# Editing a minibinder against a BolA family transcriptional regulator

The target was a BolA family transcriptional regulator from Nitrospirota.

Target sequence: MRVMITSDMLTDYIRRAIPDAKVSVTDRTGTMDHFSIRVVSDLFKGKNLLDRHRLIYNALDEPMKDGRIHALEIKAETTDGF

Starting binder sequence: QNYPPVDFEDPKNRAKLEEYVSIVRRTEASPAERREMLESMRQNLMEEQKVDVSYEAFEAQIERMAAQ

Co-folded model of the target and the binder:
């Protein structure tokens, strides 16, 4: 039986790497392993989509490796919506 | 741009391609977001490895590897 990851834990992982992040989390399937995550931070300014995804995946490396996260839909935006 | 055509069998390129494939497999995205992500990956490969590759050849290679 797998230990589940909560929305608060996901936020904590992300904020360790991206301290100003505002994070919104949705469990897409009700199985607590497929998430839609919206991350808003000015750290994303000047970064392309790949680099933004890398930052988020690196922050979530532990729960990705141990299987608590199977898939992500990611929206990584600056505070002005870009 | 004077970069030579990519050699997908070069180990340095394959290592980068495997990273991109890992991201592609784990990311759920709309068709438009997927295209943007693949274009970002293509640009990253060309700049880091000093190689040239079309979007179509790059997308085909990533999709082939992701299906394995």
């Amino acid at each position: 039986m797998r230990v589940m990851i909560t929305s608060d834990m996901l936020t904590d992982y992300i904020r360790r790497a991206i301290p100003d992040a505002k994070v919104s989390v949705t469990d897409r399937t009700g199985t607590m392993d497929h998430f839609s995550i919206r991350v808003v931070s000015d750290l994303f300014k000047g970064k392309n989509l790949l680099d933004r995804h890398r930052l988020i995946y690196n922050a979530l490396d532990e729960p990705m490796k141990d299987g608590r996260i199977h898939a992500l839909e990611i929206k990584a935006e600056t505070t002005d919506g870009f | 741009q004077n970069y030579p055509p990519v050699d997908f069998e070069d180990p340095k390129n394959r290592a980068k391609l495997e990273e991109y494939v890992s991201i592609v497999r784990r990311t759920e995205a709309s068709p438009a977001e997927r295209r943007e992500m693949l274009e970002s990956m293509r640009q990253n490969l060309m700049e880091e490895q000093k190689v040239d590759v079309s979007y179509e050849a790059f997308e085909a290679q990533i999709e082939r590897m992701a299906a394995q």

All structures and binding changes described here were predicted by computation, and none was measured in the lab.

## Round 1: E36F

Against the starting design, which was the first baseline, E36F was predicted to lose on binding. E36, in the binder's second helix, had rested against target L49. Phenylalanine might seem a natural partner for leucine, but the variant could not be placed reliably on the target, so the contacts offered no explanation. The edit was dropped.

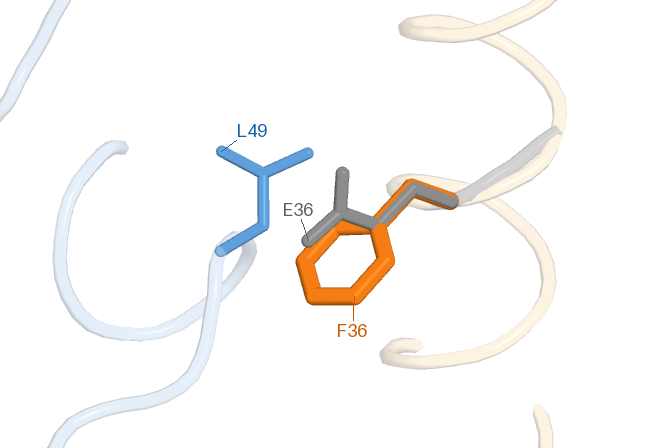
E36F near target L49, with the variant laid onto the earlier design's pose, the old side chain in gray, the new one in orange and the target residue in blue. Each close-up shows one of several predicted models, with close polar atoms joined by dashes; only those that persist from model to model count as bonds in the text.

## Round 2: E19L and E33Y

The prediction flagged E19L with E33Y as a possible affinity loss. Binder E19, in the first helix, had formed a salt bridge with target R54. Binder E33, in the second, had paired with target K75 while sitting near the like-charged target E73. Neither replacement could form a salt bridge, and the variant's placement was uncertain. The blame could not be divided, and both edits were discarded.

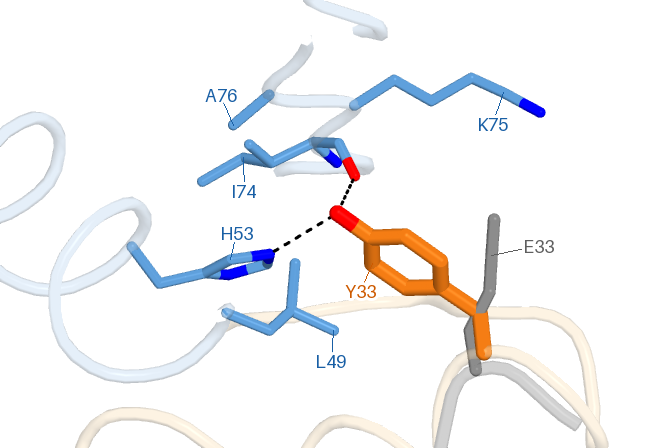
E33Y with target L49, H53, I74, K75 and A76.

## Round 3: Y20V and M37F

With Y20V and M37F, computed binding deteriorated relative to the baseline. Y20, in the binder's first helix, had only grazed target L50 and R54, while M37, in its second, had leaned on target L49. One aromatic ring was removed and another added, but no dependable complex emerged to show which mattered. The starting design stayed.

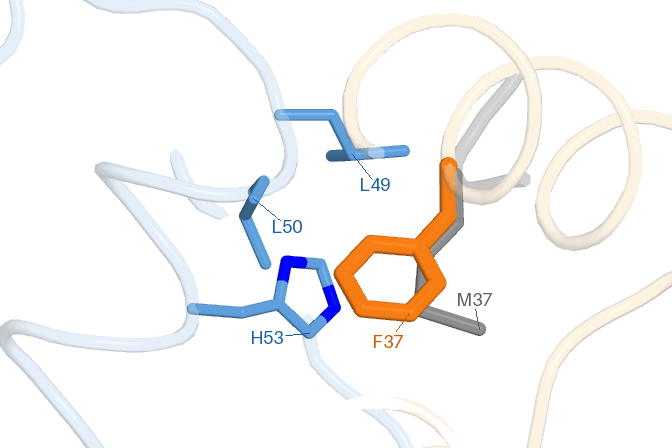
M37F overlaid on the earlier design's pose, beside target L49, L50 and H53.

## Round 4: E28I

Predicted binding strength for the E28I variant was far higher than for the baseline. In the binder's loop, E28 had formed a salt bridge with target R28, touched target A71 and made a backbone-to-backbone hydrogen bond with target L72. Isoleucine kept that hydrogen bond and nestled against target R28, A71, L72 and E73. Binder I23 also gained contact with target Y57.

Covering this target strand with a branched hydrophobic side chain was apparently worth more than the charge pair. E28I entered the baseline.

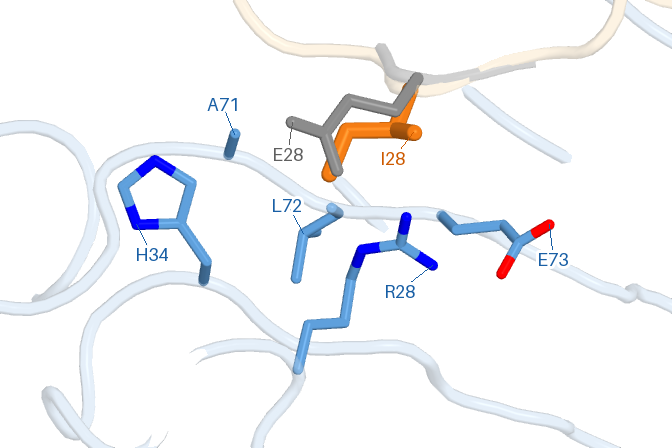
E28I among target R28, H34, A71, L72 and E73.

## Round 5: E19L

Against the new baseline, E19L alone was predicted to lose heavily on binding. The salt bridge to target R54 disappeared, and leucine found no lasting partner. Binder N44 also lost its hydrogen bond to target R54, and binder R26 no longer lay against target Y57. The glutamate probably helped position the arginine and steady the surrounding interface, so it was retained.

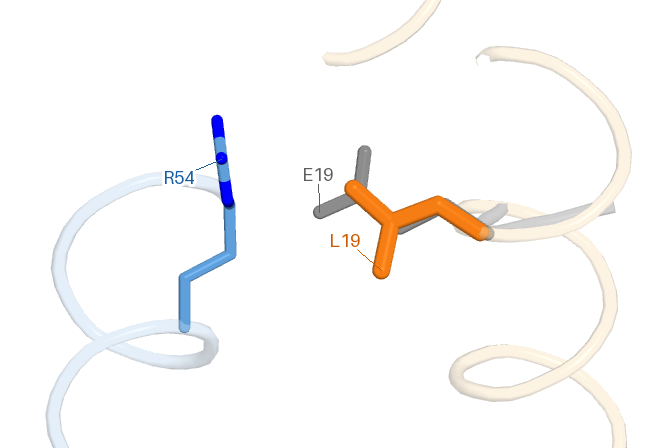
E19L beside target R54.

## Round 6: I28T

I28T was flagged for a possible large loss of computed affinity. Binder I28 had covered target R28, A71, L72 and E73, whereas the threonine variant had no trustworthy placement. Threonine branches like isoleucine but is smaller and polar. Together with round 4, this suggested that the site rewarded nonpolar bulk and that branching alone was insufficient. I28 stayed.

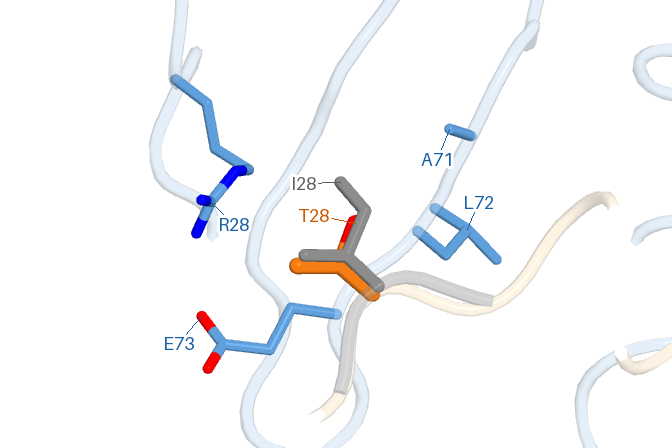
I28T laid onto the earlier design's pose, with target R28, A71, L72 and E73.

## Round 7: K16I

With K16I, modelled binding remained about the same as the baseline's. K16, in the binder's first helix, had put a positive charge near target R54. Isoleucine removed that repulsion but made no consistent target contact, and binder N44 lost its hydrogen bond to the same arginine. The two effects may have offset each other. The edit was not kept.

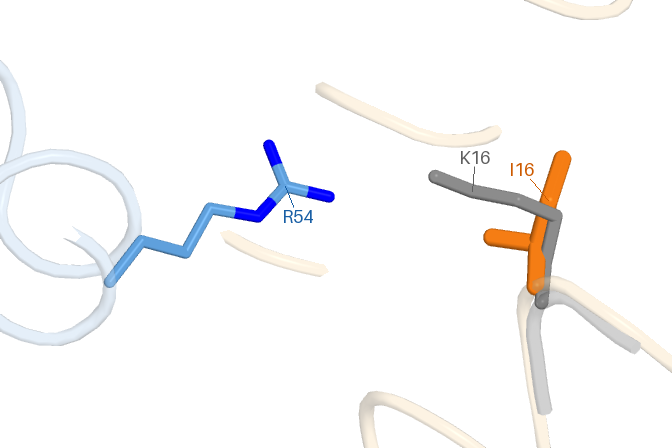
K16I beside target R54.

## Round 8: M37I

Expected binding strength for the M37I variant seemed level with the baseline. Binder M37 had reached target L49, L50 and H53. The shorter isoleucine held on to L49 and H53 only, and binder E36 lost contact with target L49. Those lost contacts appeared dispensable, but with no gain, the baseline was unchanged.

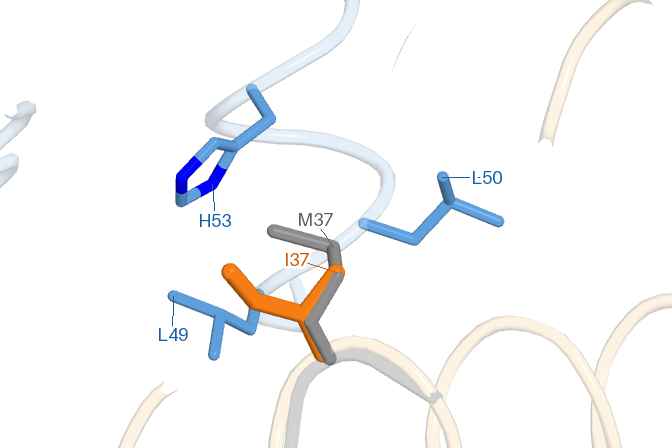
M37I with target L49, L50 and H53.

## Round 9: N44V

Against the baseline, N44V likely lost on binding, according to the prediction. N44, in the binder's second helix, had touched target L50 and hydrogen-bonded to target R54. Valine preserved only the L50 contact, although binder S40 gained a hydrogen bond to that leucine's backbone. The missing polar link to the arginine was a plausible cause, and N44 was retained.

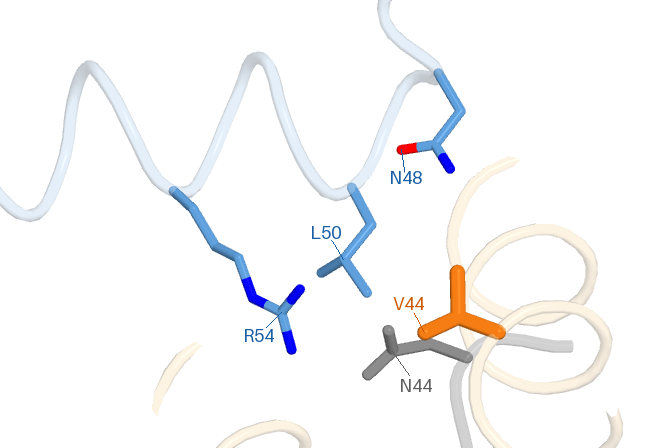
N44V with target N48, L50 and R54.

## Round 10: E19A and Y20A

The prediction flagged E19A with Y20A as a possible steep drop in affinity. The alanines removed both the acid that had paired with target R54 and the ring that, in this baseline, lay against target L50. The binder's position became uncertain. This agreed with round 5 on the value of binder E19, but left the share due to binder Y20 unknown. Neither edit was kept.

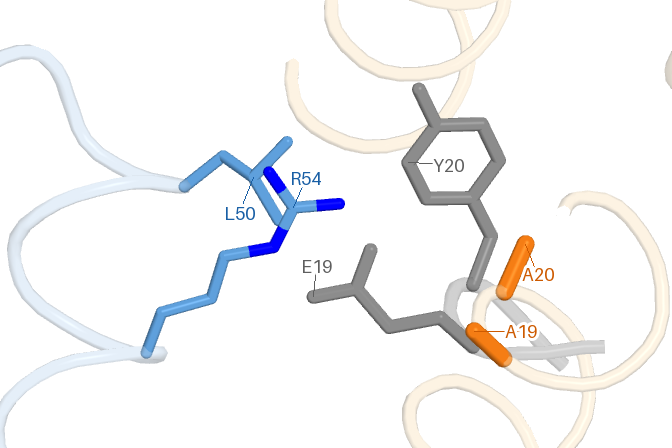
Y20A and E19A with target L50 and R54.

## Round 11: K16L

With K16L, predicted binding improved greatly over the baseline. Leucine removed the positive charge near target R54 and only brushed that residue. Elsewhere, binder R26 gained a hydrogen bond to the backbone of target M64, and binder S40 gained one to the backbone of target L50.

Charge removal could not be the whole explanation, since isoleucine had merely tied. Leucine generally suits a helix better, and here the bond from binder N44 to target R54 survived, so it may have relieved the repulsion without disturbing its neighbors. K16L joined E28I in the baseline.

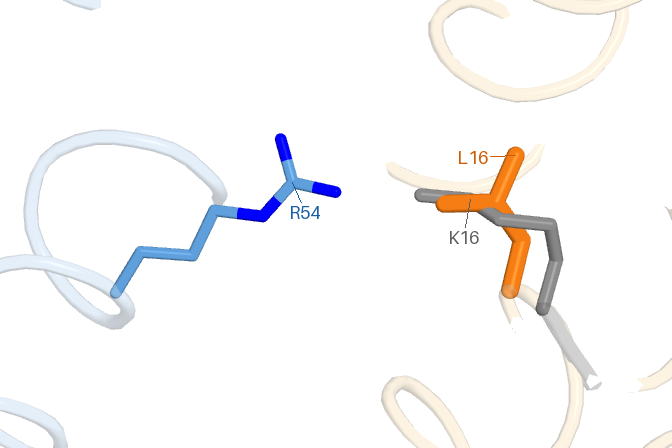
K16L beside target R54.

## Round 12: E33D and S40P

Computed binding strength for the variant with E33D and S40P was far lower than for the baseline. Binder E33 had paired with target K75, and binder S40 had hydrogen-bonded to the backbone of target L50. The variant gave no reliable bound arrangement. Proline lacks serine's hydroxyl and could have distorted the binder's second helix, but its effect was not separated from that of the shorter acid. Both edits were dropped.

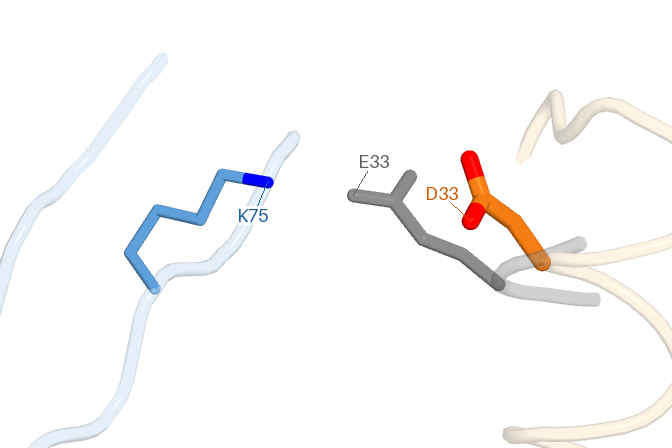
E33D superimposed on the earlier design's pose, near target K75.

## Round 13: S40F and N44Y

Against the baseline, S40F with N44Y was predicted to lose on binding by a wide margin. Binder F40 met target N48 and L50, while binder Y44 hydrogen-bonded to target N48 and D51 and pressed against target L50 and D51. Binder E33 also gained contact with target L49 and was no longer close to target E73.

However, the original hydrogen bonds to the target's L50 backbone and R54 were gone, as was binder Y20's contact with target L50. The two rings may have pushed the helices out of a better fit despite making new contacts. The pair was rejected.

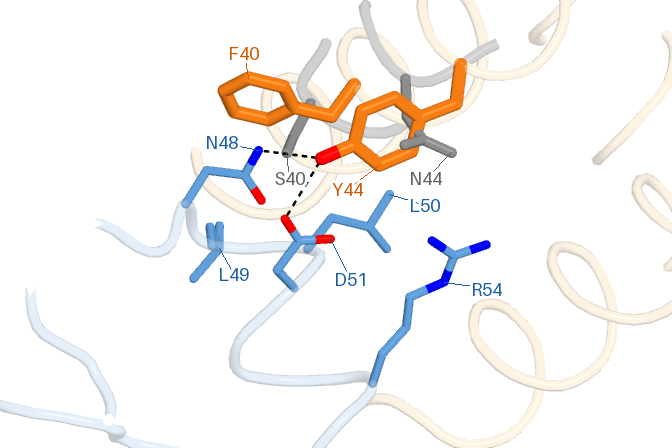
N44Y and S40F with target N48, L49, L50, D51 and R54.

## Round 14: E33A and M37L

E33A with M37L was flagged as a possible gain in predicted affinity. Alanine had no persistent target contact, giving up both the salt bridge with target K75 and the repulsion from target E73. Leucine kept methionine's contacts with target L49 and H53. Binder I23 gained contact with target H53, while binder R26 lost its hydrogen bond to the backbone of target M64.

A closer fit around target H53 may have helped, though neither edit was tested alone. Both were carried into the baseline.

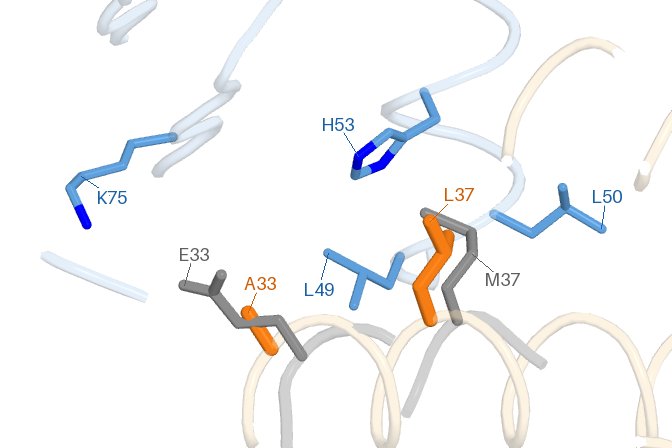
M37L and E33A with target L49, L50, H53 and K75.

## Round 15: R26K

With R26K, computed binding stayed essentially at the baseline level. At the end of the binder's first helix, lysine reproduced arginine's contacts with target Y57 and M64, along with the hydrogen bonds from its backbone to target Y57 and L72. A long side chain on a well-placed backbone seemed sufficient. R26 stayed.

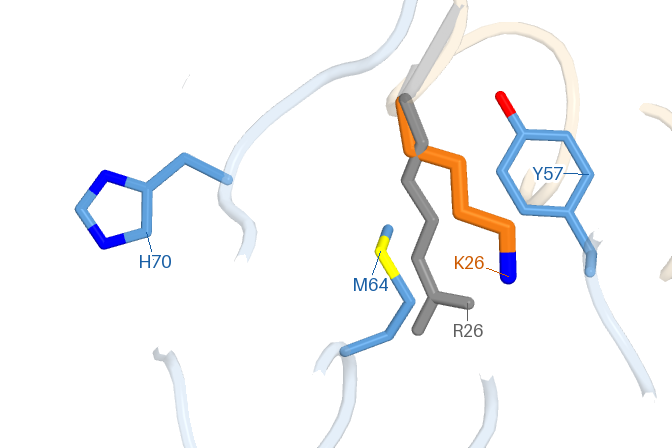
R26K with target Y57, M64 and H70.

## Round 16: E48K

Predicted binding strength for the E48K variant seemed level with the baseline. E48, in the binder's second helix, had made only glancing contact with target R54, and lysine made no sustained contact at all. The position was probably too peripheral for a charge reversal to matter. The edit was not adopted.

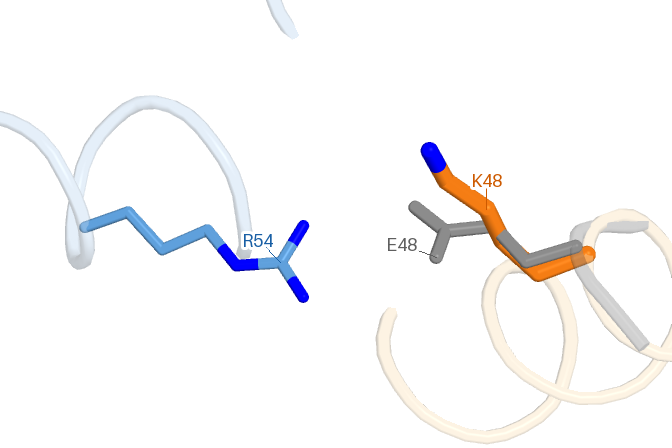
E48K near target R54.

## Round 17: T27W

Against the baseline, T27W was predicted to lose badly on binding. In the binder's loop, T27 had hydrogen-bonded to target Y57, whereas tryptophan lay against target H53. Binder I23 lost its own contact with that histidine, and binder R26 lost both its packing and its backbone hydrogen bond with target Y57. The large ring seemed to crowd out its neighbors, and the edit was discarded.

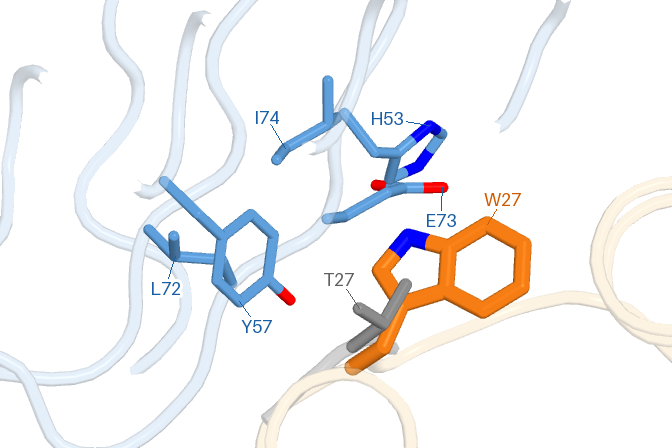
T27W with target H53, Y57, L72, E73 and I74.

## The final design and what the predictions favored

The best design was the round 14 variant, carrying K16L, E28I, E33A and M37L. It ranked far above the start in predicted binding, and its interface was modelled with confidence.

Final binder sequence: QNYPPVDFEDPKNRALLEEYVSIVRRTIASPAARRELLESMRQNLMEEQKVDVSYEAFEAQIERMAAQ

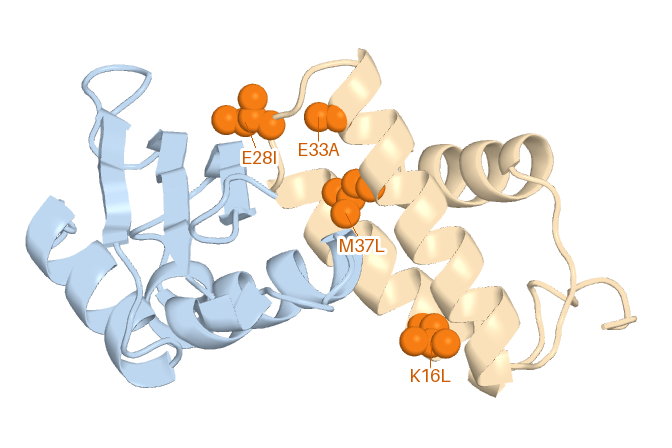
The whole final complex, with the target in pale blue, the binder in pale orange and the side chains that differ from the start as orange spheres.

Along the target strand at A71 to E73, the predictions favored hydrophobic isoleucine at binder position 28 over glutamate or threonine. The backbones of binder positions 26 and 28 hydrogen-bonded to target L72, and the small, polar binder T27 bonded to target Y57. Either arginine or lysine served at binder position 26, lying against target Y57 and M64.

Around target R54, they favored an acid at binder position 19, a hydrogen-bonding asparagine at 44, and leucine in place of lysine at 16. The rest of that target helix took mostly nonpolar partners: binder I23 against H53 and Y57, binder L37 against L49 and H53, and binder Y20 and M41 against L50. The small binder S40 added a hydrogen bond to the backbone of target L50. Binder position 33 did not need its salt bridge, at least alongside L37.

The predictions argued against removing binder E19, making position 28 polar, or putting a large aromatic at 27 or 36. Aromatics at binder positions 33, 37, 40 and 44 and proline at 40 also appeared in losing variants, but only in paired edits, so those warnings were less certain.